# Tuning an antibody interface against a bacterial GIY-YIG protein

A tryptophan sits in a loop of a bacterial GIY-YIG domain-containing protein, offering its broad aromatic side chain to a binder. Nearby runs a strand carrying a lysine, an isoleucine and a leucine. Here we follow a ranked series of antibody Fv variants directed at this site.

Target sequence: MAKRNIYKYDFKLGNKILHSGITNDMERREKEHQIGWPSGHIVQVGNRTTRKAAEDWEDSKHKTITPKQK

Starting Fv: VH: EVQLVQSGAEVKKPGESLKISCKGSGYTFSLGFTGWVRQMPGKGLEWMGDILPYFSRIYYSEKFKVQVTISADKSISTAYLQWSSLKASDTAMYYCARDAGPGKTGLFYWGQGTLVTVSS VL: DIVMTQTPLSLSVTPGQPASISCRSSQSLLNSDGINYLHWYLQKPGQSPQLLIYEASNRAEGVPDRFSGSGSGTDFTLKISRVEAEDVGVYYCMQSIGATYTFGQGTKVEIK

A model of the two together, with the target as the first chain:
């Protein structure tokens, strides 16, 4: 059985969505995005899901972002 | 200082394609939204859409989403507004404008405008 | 879309007199962070728009203190305490709380 351990999220600045993505660690992902946007925040979208379902959802958003490096 | 410099005026015929540009300087281009605003002759301001280059996130006003394409080239700090087939009703002044950077969403900085004239 | 309604659409003002422009939104512009995402712009004749007031009440850099913004939620006001000749042009409110932004119709201010 596929695990339901992937979060779907929007990364927002105010009400504007900067990015929609997936992660298994919301806190780490938020900190990664906050390097570029210190006032940005992550909002969970729906319940945790399988990786496959999360990837399908992410593909529907047409956005996948590699975290900014130092 | 923050500057937005737009490409020059255009005179086109209906059916022709067009891509106008907005080059930003004095800030980190990829980390802020750059938007486009239309002003038809004698009319008010209409927000068309914007782009956040770092994430390639694009928002369109419903009115404009099938009429234009917004894009950007991060390597030269430039946003674009593009038509595949111009109409006479596209005759207008087009401004680019951007936020003040992280944490601000208003249109703080404006380009000088690009006048587009479409006539037979 | 969030509809932005300005009143009046036109003002004719004697120099030195006050002016007041209203902006009403179809939805609240007050975000959970306590900020009203409402901005005011002036477009002087022949010029690009310029920011006057951001987030309902903050004057942009270089804007004279005779300009002030107030209001919250759905009702906002721009006041000019003493109109000067250089203040002529069209004033716009704009919301940025949504994913897509919208301007009001504009208020033309003239000197009589």
């Amino acid at each position: 059985m596929a695990k339901r351990n992937i979060y779907k999220y929007d990364f927002k600045l105010g009400n504007k969505i900067l990015h929609s993505g997936i992660t298994n660690d919301m806190e780490r992902r938020e900190k990664e995005h906050q390097i570029g946007w210190p006032s940005g925040h992550i909002v969970q979208v729906g319940n945790r899901t399988t990786r496959k379902a999360a990837e399908d959802w992410e593909d529907s958003k047409h956005k996948t972002i590699t975290p900014k490096q130092k | 200082e923050v500057q937005l410099v737009q490409s020059g005026a255009e005179v086109k015929k209906p059916g022709e394609s067009l891509k106008i540009s907005c080059k930003g300087s004095g800030y980190t281009f990829s980390l802020g939204f750059t938007g486009w605003v239309r002003q038809m002759p004698g009319k008010g301001l209409e927000w068309m859409g914007d782009i956040l280059p770092y994430f390639s996130r694009i928002y369109y006003s419903e009115k404009f989403k099938v009429q234009v394409t917004i894009s950007a080239d991060k390597s030269i700090s430039t946003a674009y507004l593009q038509w595949s087939s111009l109409k006479a009703s596209d005759t207008a002044m087009y401004y680019c404008a951007r936020d003040a950077g992280p944490g601000k969403t208003g249109l703080f900085y404006w380009g000088q405008g690009t006048l587009v004239t479409v006539s037979s | 879309d969030i509809v932005m309604t300005q009143t009046p659409l036109s003002l004719s003002v004697t120099p030195g007199q006050p002016a007041s422009i209203s902006c009403r939104s179809s939805q609240s512009l007050l975000n959970s962070d306590g900020i009203n995402y409402l901005h005011w712009y002036l477009q002087k004749p022949g010029q690009s728009p310029q920011l006057l007031i951001y987030e309902a009440s903050n004057r942009a850099e270089g804007v004279p203190d005779r300009f002030s913004g107030s209001g919250s939620g759905t009702d906002f006001t721009l006041k000019i305490s003493r109109v000067e000749a250089e203040d002529v042009g069209v004033y716009y409110c704009m919301q940025s709380i949504g994913a897509t932004y919208t301007f009001g119709q504009g208020t033309k201010v003239e000197i009589k």

The structures are predicted, and every change in binding is a computational model's judgment of those structures rather than a measurement. Numbering is sequential along each chain and follows no antibody convention. Each round mutates the baseline, meaning the best design so far, and is compared with it.

In the starting model, heavy-chain L31, L52, Y54 and F55 gather around target W37, while heavy-chain F33, L52 and F55 cover target L18. Target K16 forms a salt bridge with heavy-chain D50 and a hydrogen bond with light-chain Y101.

## CDR-H2 and the patch around target L18 and W37

When heavy-chain F55L is applied in round 1, contact with the target is predicted to weaken. The phenylalanine lies against target L18, H19, H33 and W37, bridging strand, helix and loop. The leucine variant cannot be placed reliably, so its contacts are unknown. Leucine is also hydrophobic, which suggests that the reach and flat face of the ring matter here.

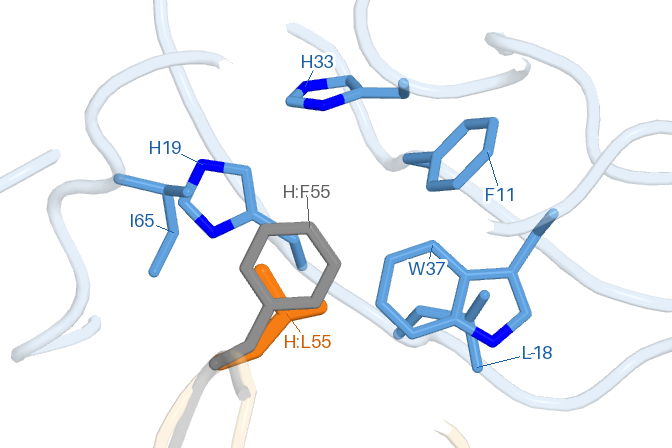
Heavy-chain F55L, laid onto the baseline pose near target L18, H19, H33 and W37, with the old side chain gray, the new one orange and target residues blue. In every panel, a dashed line is a polar contact in that particular model; the text goes by what most predictions agree on, which may be fewer bonds.

In round 2, the expected effect of heavy-chain F55H is that binding gets weaker. Again the model settles on no trustworthy pose. Histidine keeps a flat ring but is smaller and more polar, probably a poorer partner for target L18 and W37. Heavy-chain F55 stays.

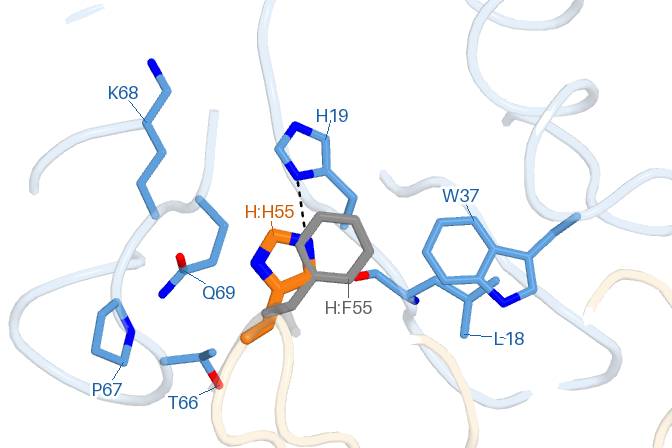
Heavy-chain F55H, shown with target residues including L18, H19 and W37.

Heavy-chain L52Y+R57Q, applied in round 3, yields a looser predicted binder. In the baseline, the leucine rests on target L18 and W37, and the arginine on target I17. Neither replacement has a dependable position. Tyrosine may crowd the patch, or the shorter glutamine may fail to reach the strand, but this pair cannot separate those possibilities.

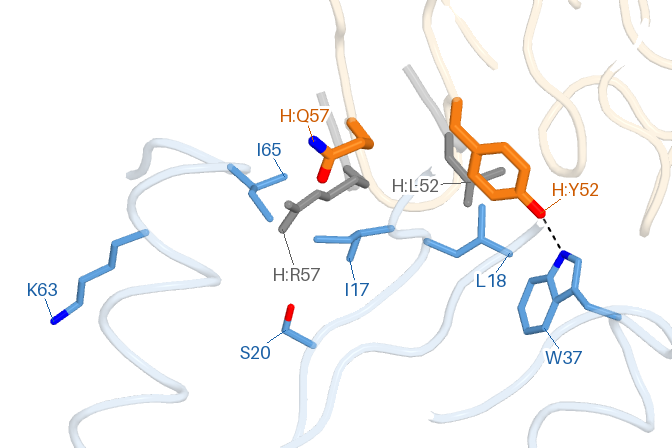
Heavy-chain L52Y+R57Q, with target I17, L18, S20 and W37.

Round 4 brings heavy-chain L52K, a computed regression from the baseline. The leucine's packing against target L18 and W37 gives way to an uncertain pose. A plausible reason is the cost of burying a charge among nonpolar side chains. The starting design remains the baseline.

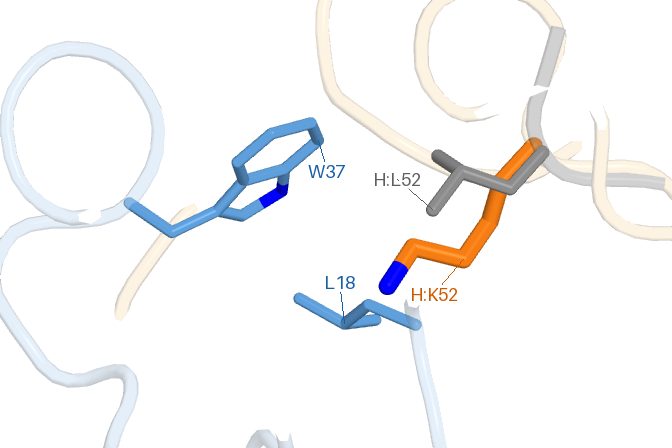
Heavy-chain L52K, overlaid on the baseline pose beside target L18 and W37.

With heavy-chain F55Y + light-chain A99T in round 5, predicted binding should stay about the same. The tyrosine keeps the phenylalanine's packing partners and adds a hydrogen bond to target H33. However, the backbone hydrogen bond between light-chain A99 and target K16 disappears, and the threonine finds no lasting contact. The pose also shifts, and heavy-chain R57 leaves target I17. Gains and losses may cancel, and neither mutation is kept.

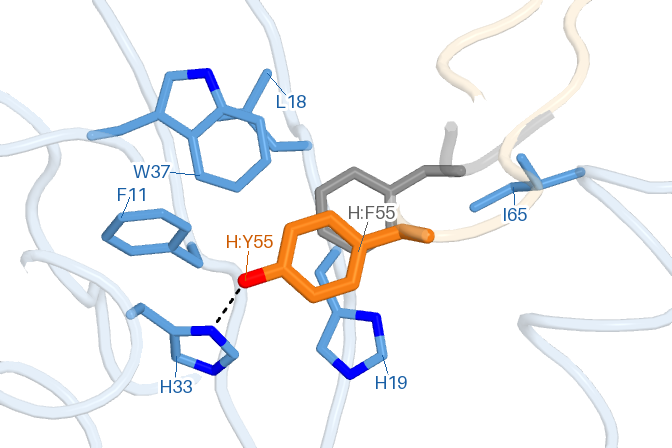
Heavy-chain F55Y among target L18, H19, H33 and W37.

## CDR-H3 and the residues around target K16

The modelled effect of heavy-chain G103Y, in round 6, is that binding gets much stronger. The glycine only grazes target L13, and even the tyrosine merely brushes target L13, P38 and S39. Elsewhere, heavy-chain P102 now meets target W37 and light-chain Y37 meets target G14, although heavy-chain R57 loses target I17.

The tyrosine's own contacts hardly explain so large a gain. Glycine allows a backbone many conformations, so replacing it may steady the loop and help its neighbours pack. The new baseline carries G103Y.

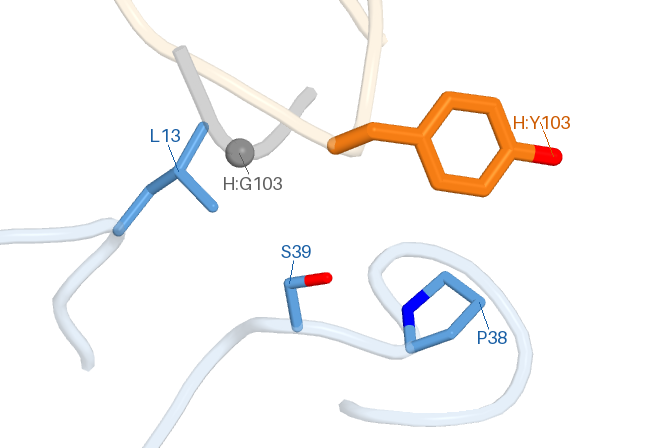
Heavy-chain G103Y, with target L13, P38 and S39.

In round 7, heavy-chain F33G+Y103I yields a far looser binder in the prediction. Glycine removes the ring that covers target K16 and L18, while isoleucine replaces the tyrosine near target L13, P38 and S39. No reliable pose emerges. A gap over the strand is a reasonable suspect, but the loss belongs to the pair.

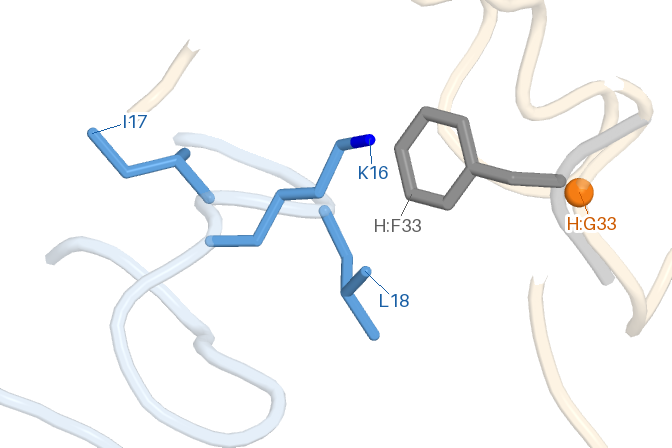
Heavy-chain F33G, laid onto the baseline pose beside target K16, I17 and L18.

Round 8 combines heavy-chain Y103G + light-chain Y101R, a large predicted step down from the baseline. The restored glycine skims only target L13, and light-chain Y37 loses target G14. Where light-chain Y101 offers target K16 a hydrogen bond, arginine puts one positive charge beside another. Heavy-chain R57 gains contacts with target L18 and S20, and heavy-chain I58 with target P67, but these do not compensate. Both the reversion and the repulsion probably contribute.

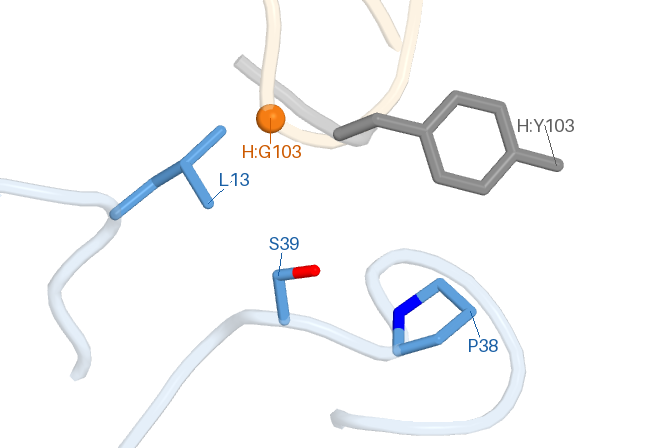
Heavy-chain Y103G, with target L13, P38 and S39.

## CDR-H2 along the target strand

When heavy-chain F55L+R57F is applied in round 9, binding is expected to weaken sharply. In this baseline, heavy-chain F55 touches target L18, H19 and W37, and heavy-chain R57 leans on target I65. The variant's placement is too uncertain to interpret. The result agrees with round 1, and a ring at position 57 does not appear to make up for the one removed at 55.

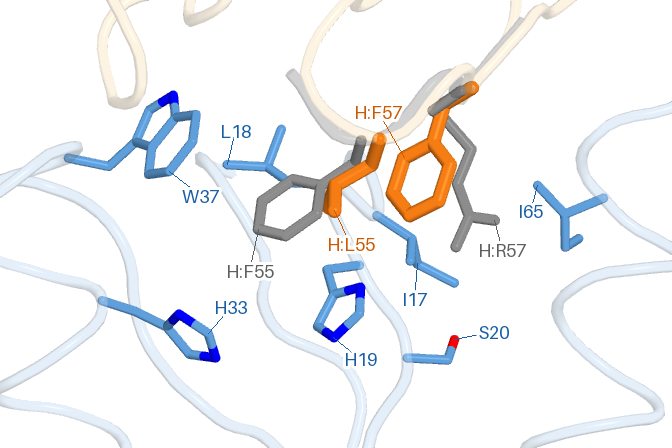
Heavy-chain F55L+R57F, overlaid on the baseline pose with target L18, H19, W37 and I65.

In round 10, the computed effect of heavy-chain L52Y alone is much weaker binding. Leucine fits against target L18 and W37, whereas the tyrosine variant has no convincing pose. This isolates a mutation from round 3, though on a different baseline. Together with L52K, it suggests that the position suits a compact, nonpolar side chain. The baseline still carries only G103Y.

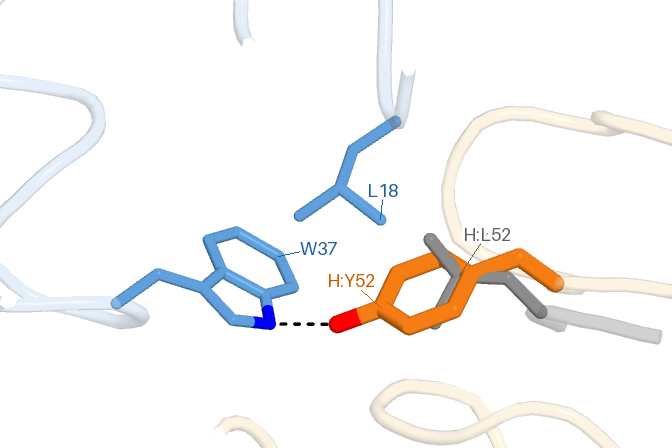
Heavy-chain L52Y beside target L18 and W37.

## The light chain and target G14 to K16

Light-chain Y37F, applied in round 11, yields a looser modelled binder. Either ring sits against target G14. The backbone hydrogen bond between light-chain A99 and target K16 is lost, while heavy-chain R57 gains contacts with target I17 and S20, and heavy-chain Y103 gains a backbone hydrogen bond with target S39. These mixed changes do not clearly explain the decline. The tyrosine stays.

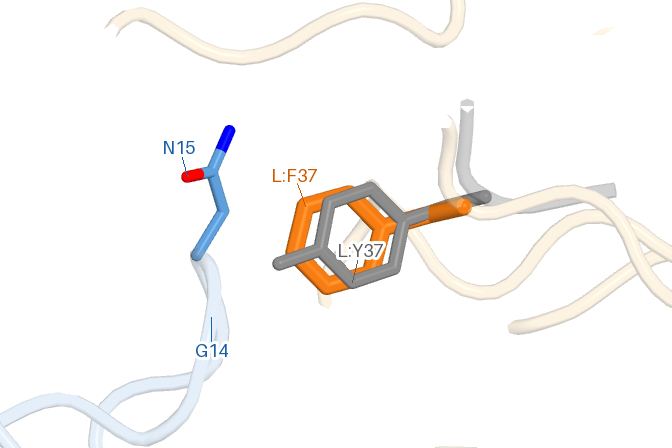
Light-chain Y37F, with target G14 and N15.

Round 12 brings light-chain N31I, a predicted improvement on the baseline. Asparagine makes only glancing contact with target G14 and N15, but isoleucine settles against both. Heavy-chain R57 also gains a hydrogen bond to target S20. A branched, nonpolar side chain may cover this loop better and shed water more easily than an amide. N31I joins the baseline.

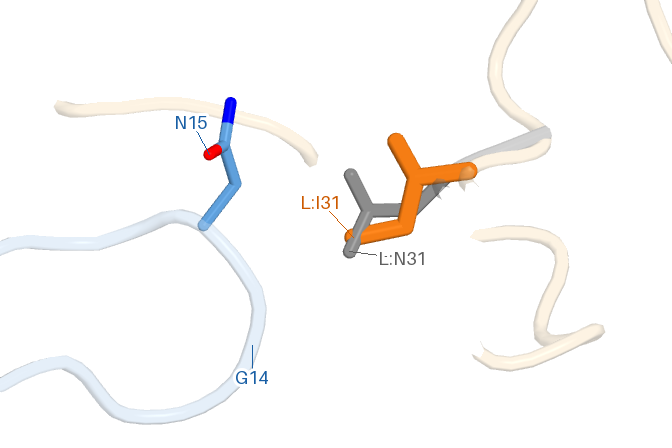
Light-chain N31I, with target G14 and N15.

With heavy-chain I51Y + light-chain Y101E in round 13, contact with the target is predicted to weaken greatly. Heavy-chain I51 has no persistent target contact, while light-chain Y101 both packs against target K16 and hydrogen-bonds to it. Glutamate could in principle pair with that lysine, but there is no dependable pose to show it. Losing the ring may hurt, as may extra bulk within the heavy chain. Both mutations are dropped.

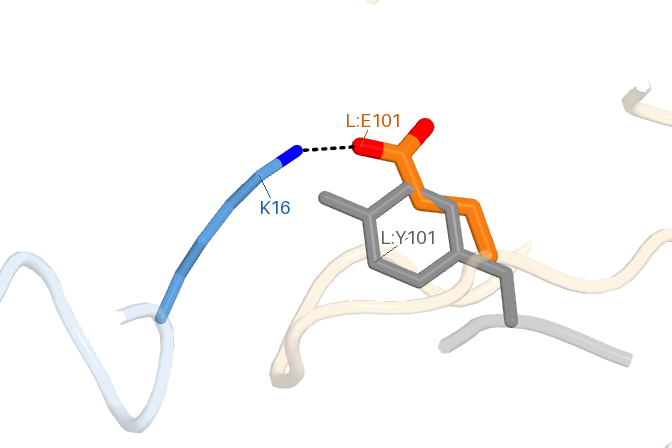
Light-chain Y101E, shown with target K16.

## The heavy-chain loops around the site

The expected effect of heavy-chain I58L+G101A, in round 14, is that binding gets stronger. Position 58 only brushes target I65 before and after, and position 101 holds no steady contact in either form. The gains lie elsewhere: heavy-chain P102 reaches target P38, and light-chain I97 makes a backbone hydrogen bond with target N15. Alanine may restrain CDR-H3, but neither mutation is tested alone. Both are carried forward.

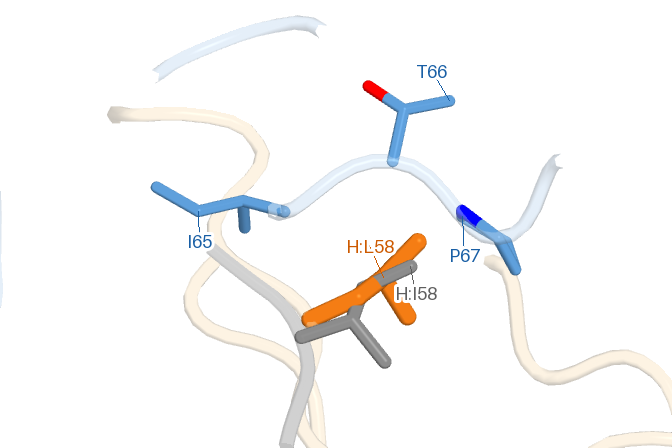
Heavy-chain I58L near target I65, T66 and P67.

Heavy-chain T105V, applied in round 15, yields a binder predicted to be about equal to the baseline. Threonine and valine have similar shapes, and each lies against target L13 and K16. The hydroxyl therefore seems to matter little, and the baseline keeps threonine.

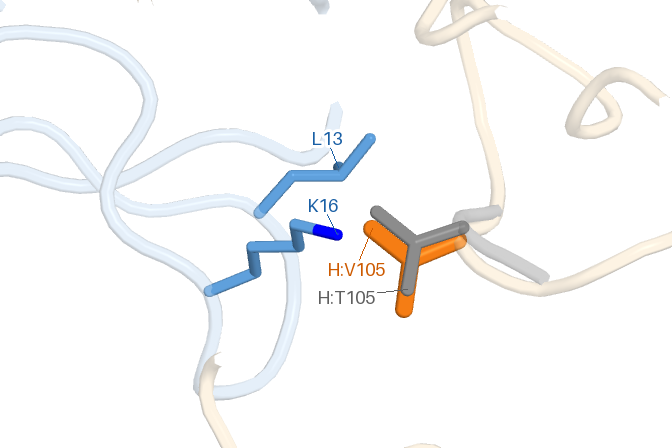
Heavy-chain T105V, with target L13 and K16.

Round 16 brings heavy-chain L31R, with essentially no computed change from the baseline. Arginine preserves the packing against target G36 and W37 and the backbone hydrogen bond with W37, although light-chain I97 loses its bond to target N15. Arginine's hydrocarbon stem can probably stand in for leucine. The mutation is not kept.

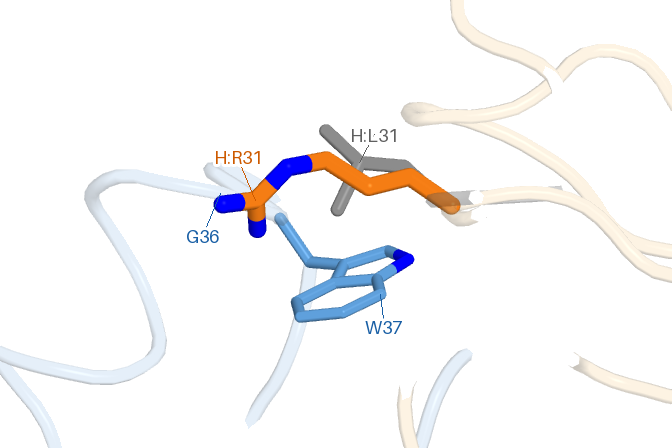
Heavy-chain L31R, with target G36 and W37.

## The whole interface

The best design overall is the one from round 14, carrying heavy-chain I58L+G101A+G103Y and light-chain N31I. It is predicted to bind far better than the start, and its interface is modelled with confidence.

Final Fv: VH: EVQLVQSGAEVKKPGESLKISCKGSGYTFSLGFTGWVRQMPGKGLEWMGDILPYFSRLYYSEKFKVQVTISADKSISTAYLQWSSLKASDTAMYYCARDAAPYKTGLFYWGQGTLVTVSS VL: DIVMTQTPLSLSVTPGQPASISCRSSQSLLISDGINYLHWYLQKPGQSPQLLIYEASNRAEGVPDRFSGSGSGTDFTLKISRVEAEDVGVYYCMQSIGATYTFGQGTKVEIK

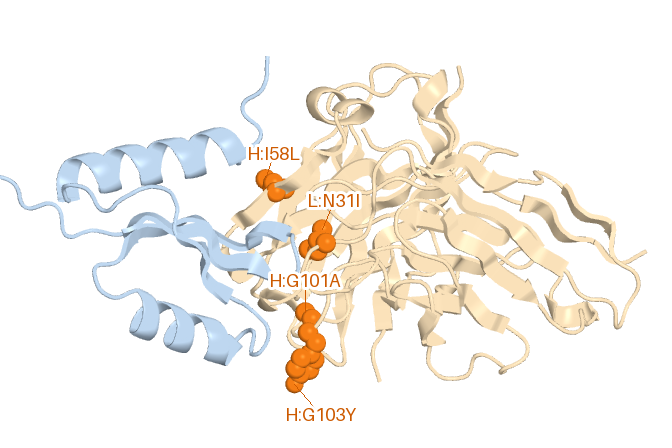
The final complex, with the target pale blue, the binder pale orange and the side chains that differ from the start as orange spheres.

The predictions favor a close-fitting hydrophobic cover for target L18 and W37: a compact leucine at heavy-chain 52 and a phenylalanine at 55, supported by heavy-chain F33 and Y54. Tyrosine may also serve at 55, though it appears only in a paired mutation. Around target K16, the preferred designs keep the negative charge of heavy-chain D50 and the ring and hydroxyl of light-chain Y101.

Beyond that core, the models favor isoleucine at light-chain 31 and tyrosine at light-chain 37 against the target's G14–N15 loop. They also favor tyrosine at heavy-chain 103, along with heavy-chain L58 and A101 as a pair. Heavy-chain 31 tolerates arginine, and 105 tolerates valine.

The predictions argue against lysine or tyrosine at heavy-chain 52, leucine or histidine at 55, and glycine at 103, as well as removing the hydroxyl from light-chain Y37. On the less certain evidence of paired mutations, they also discourage stripping the ring from heavy-chain F33 or placing either charge at light-chain 101.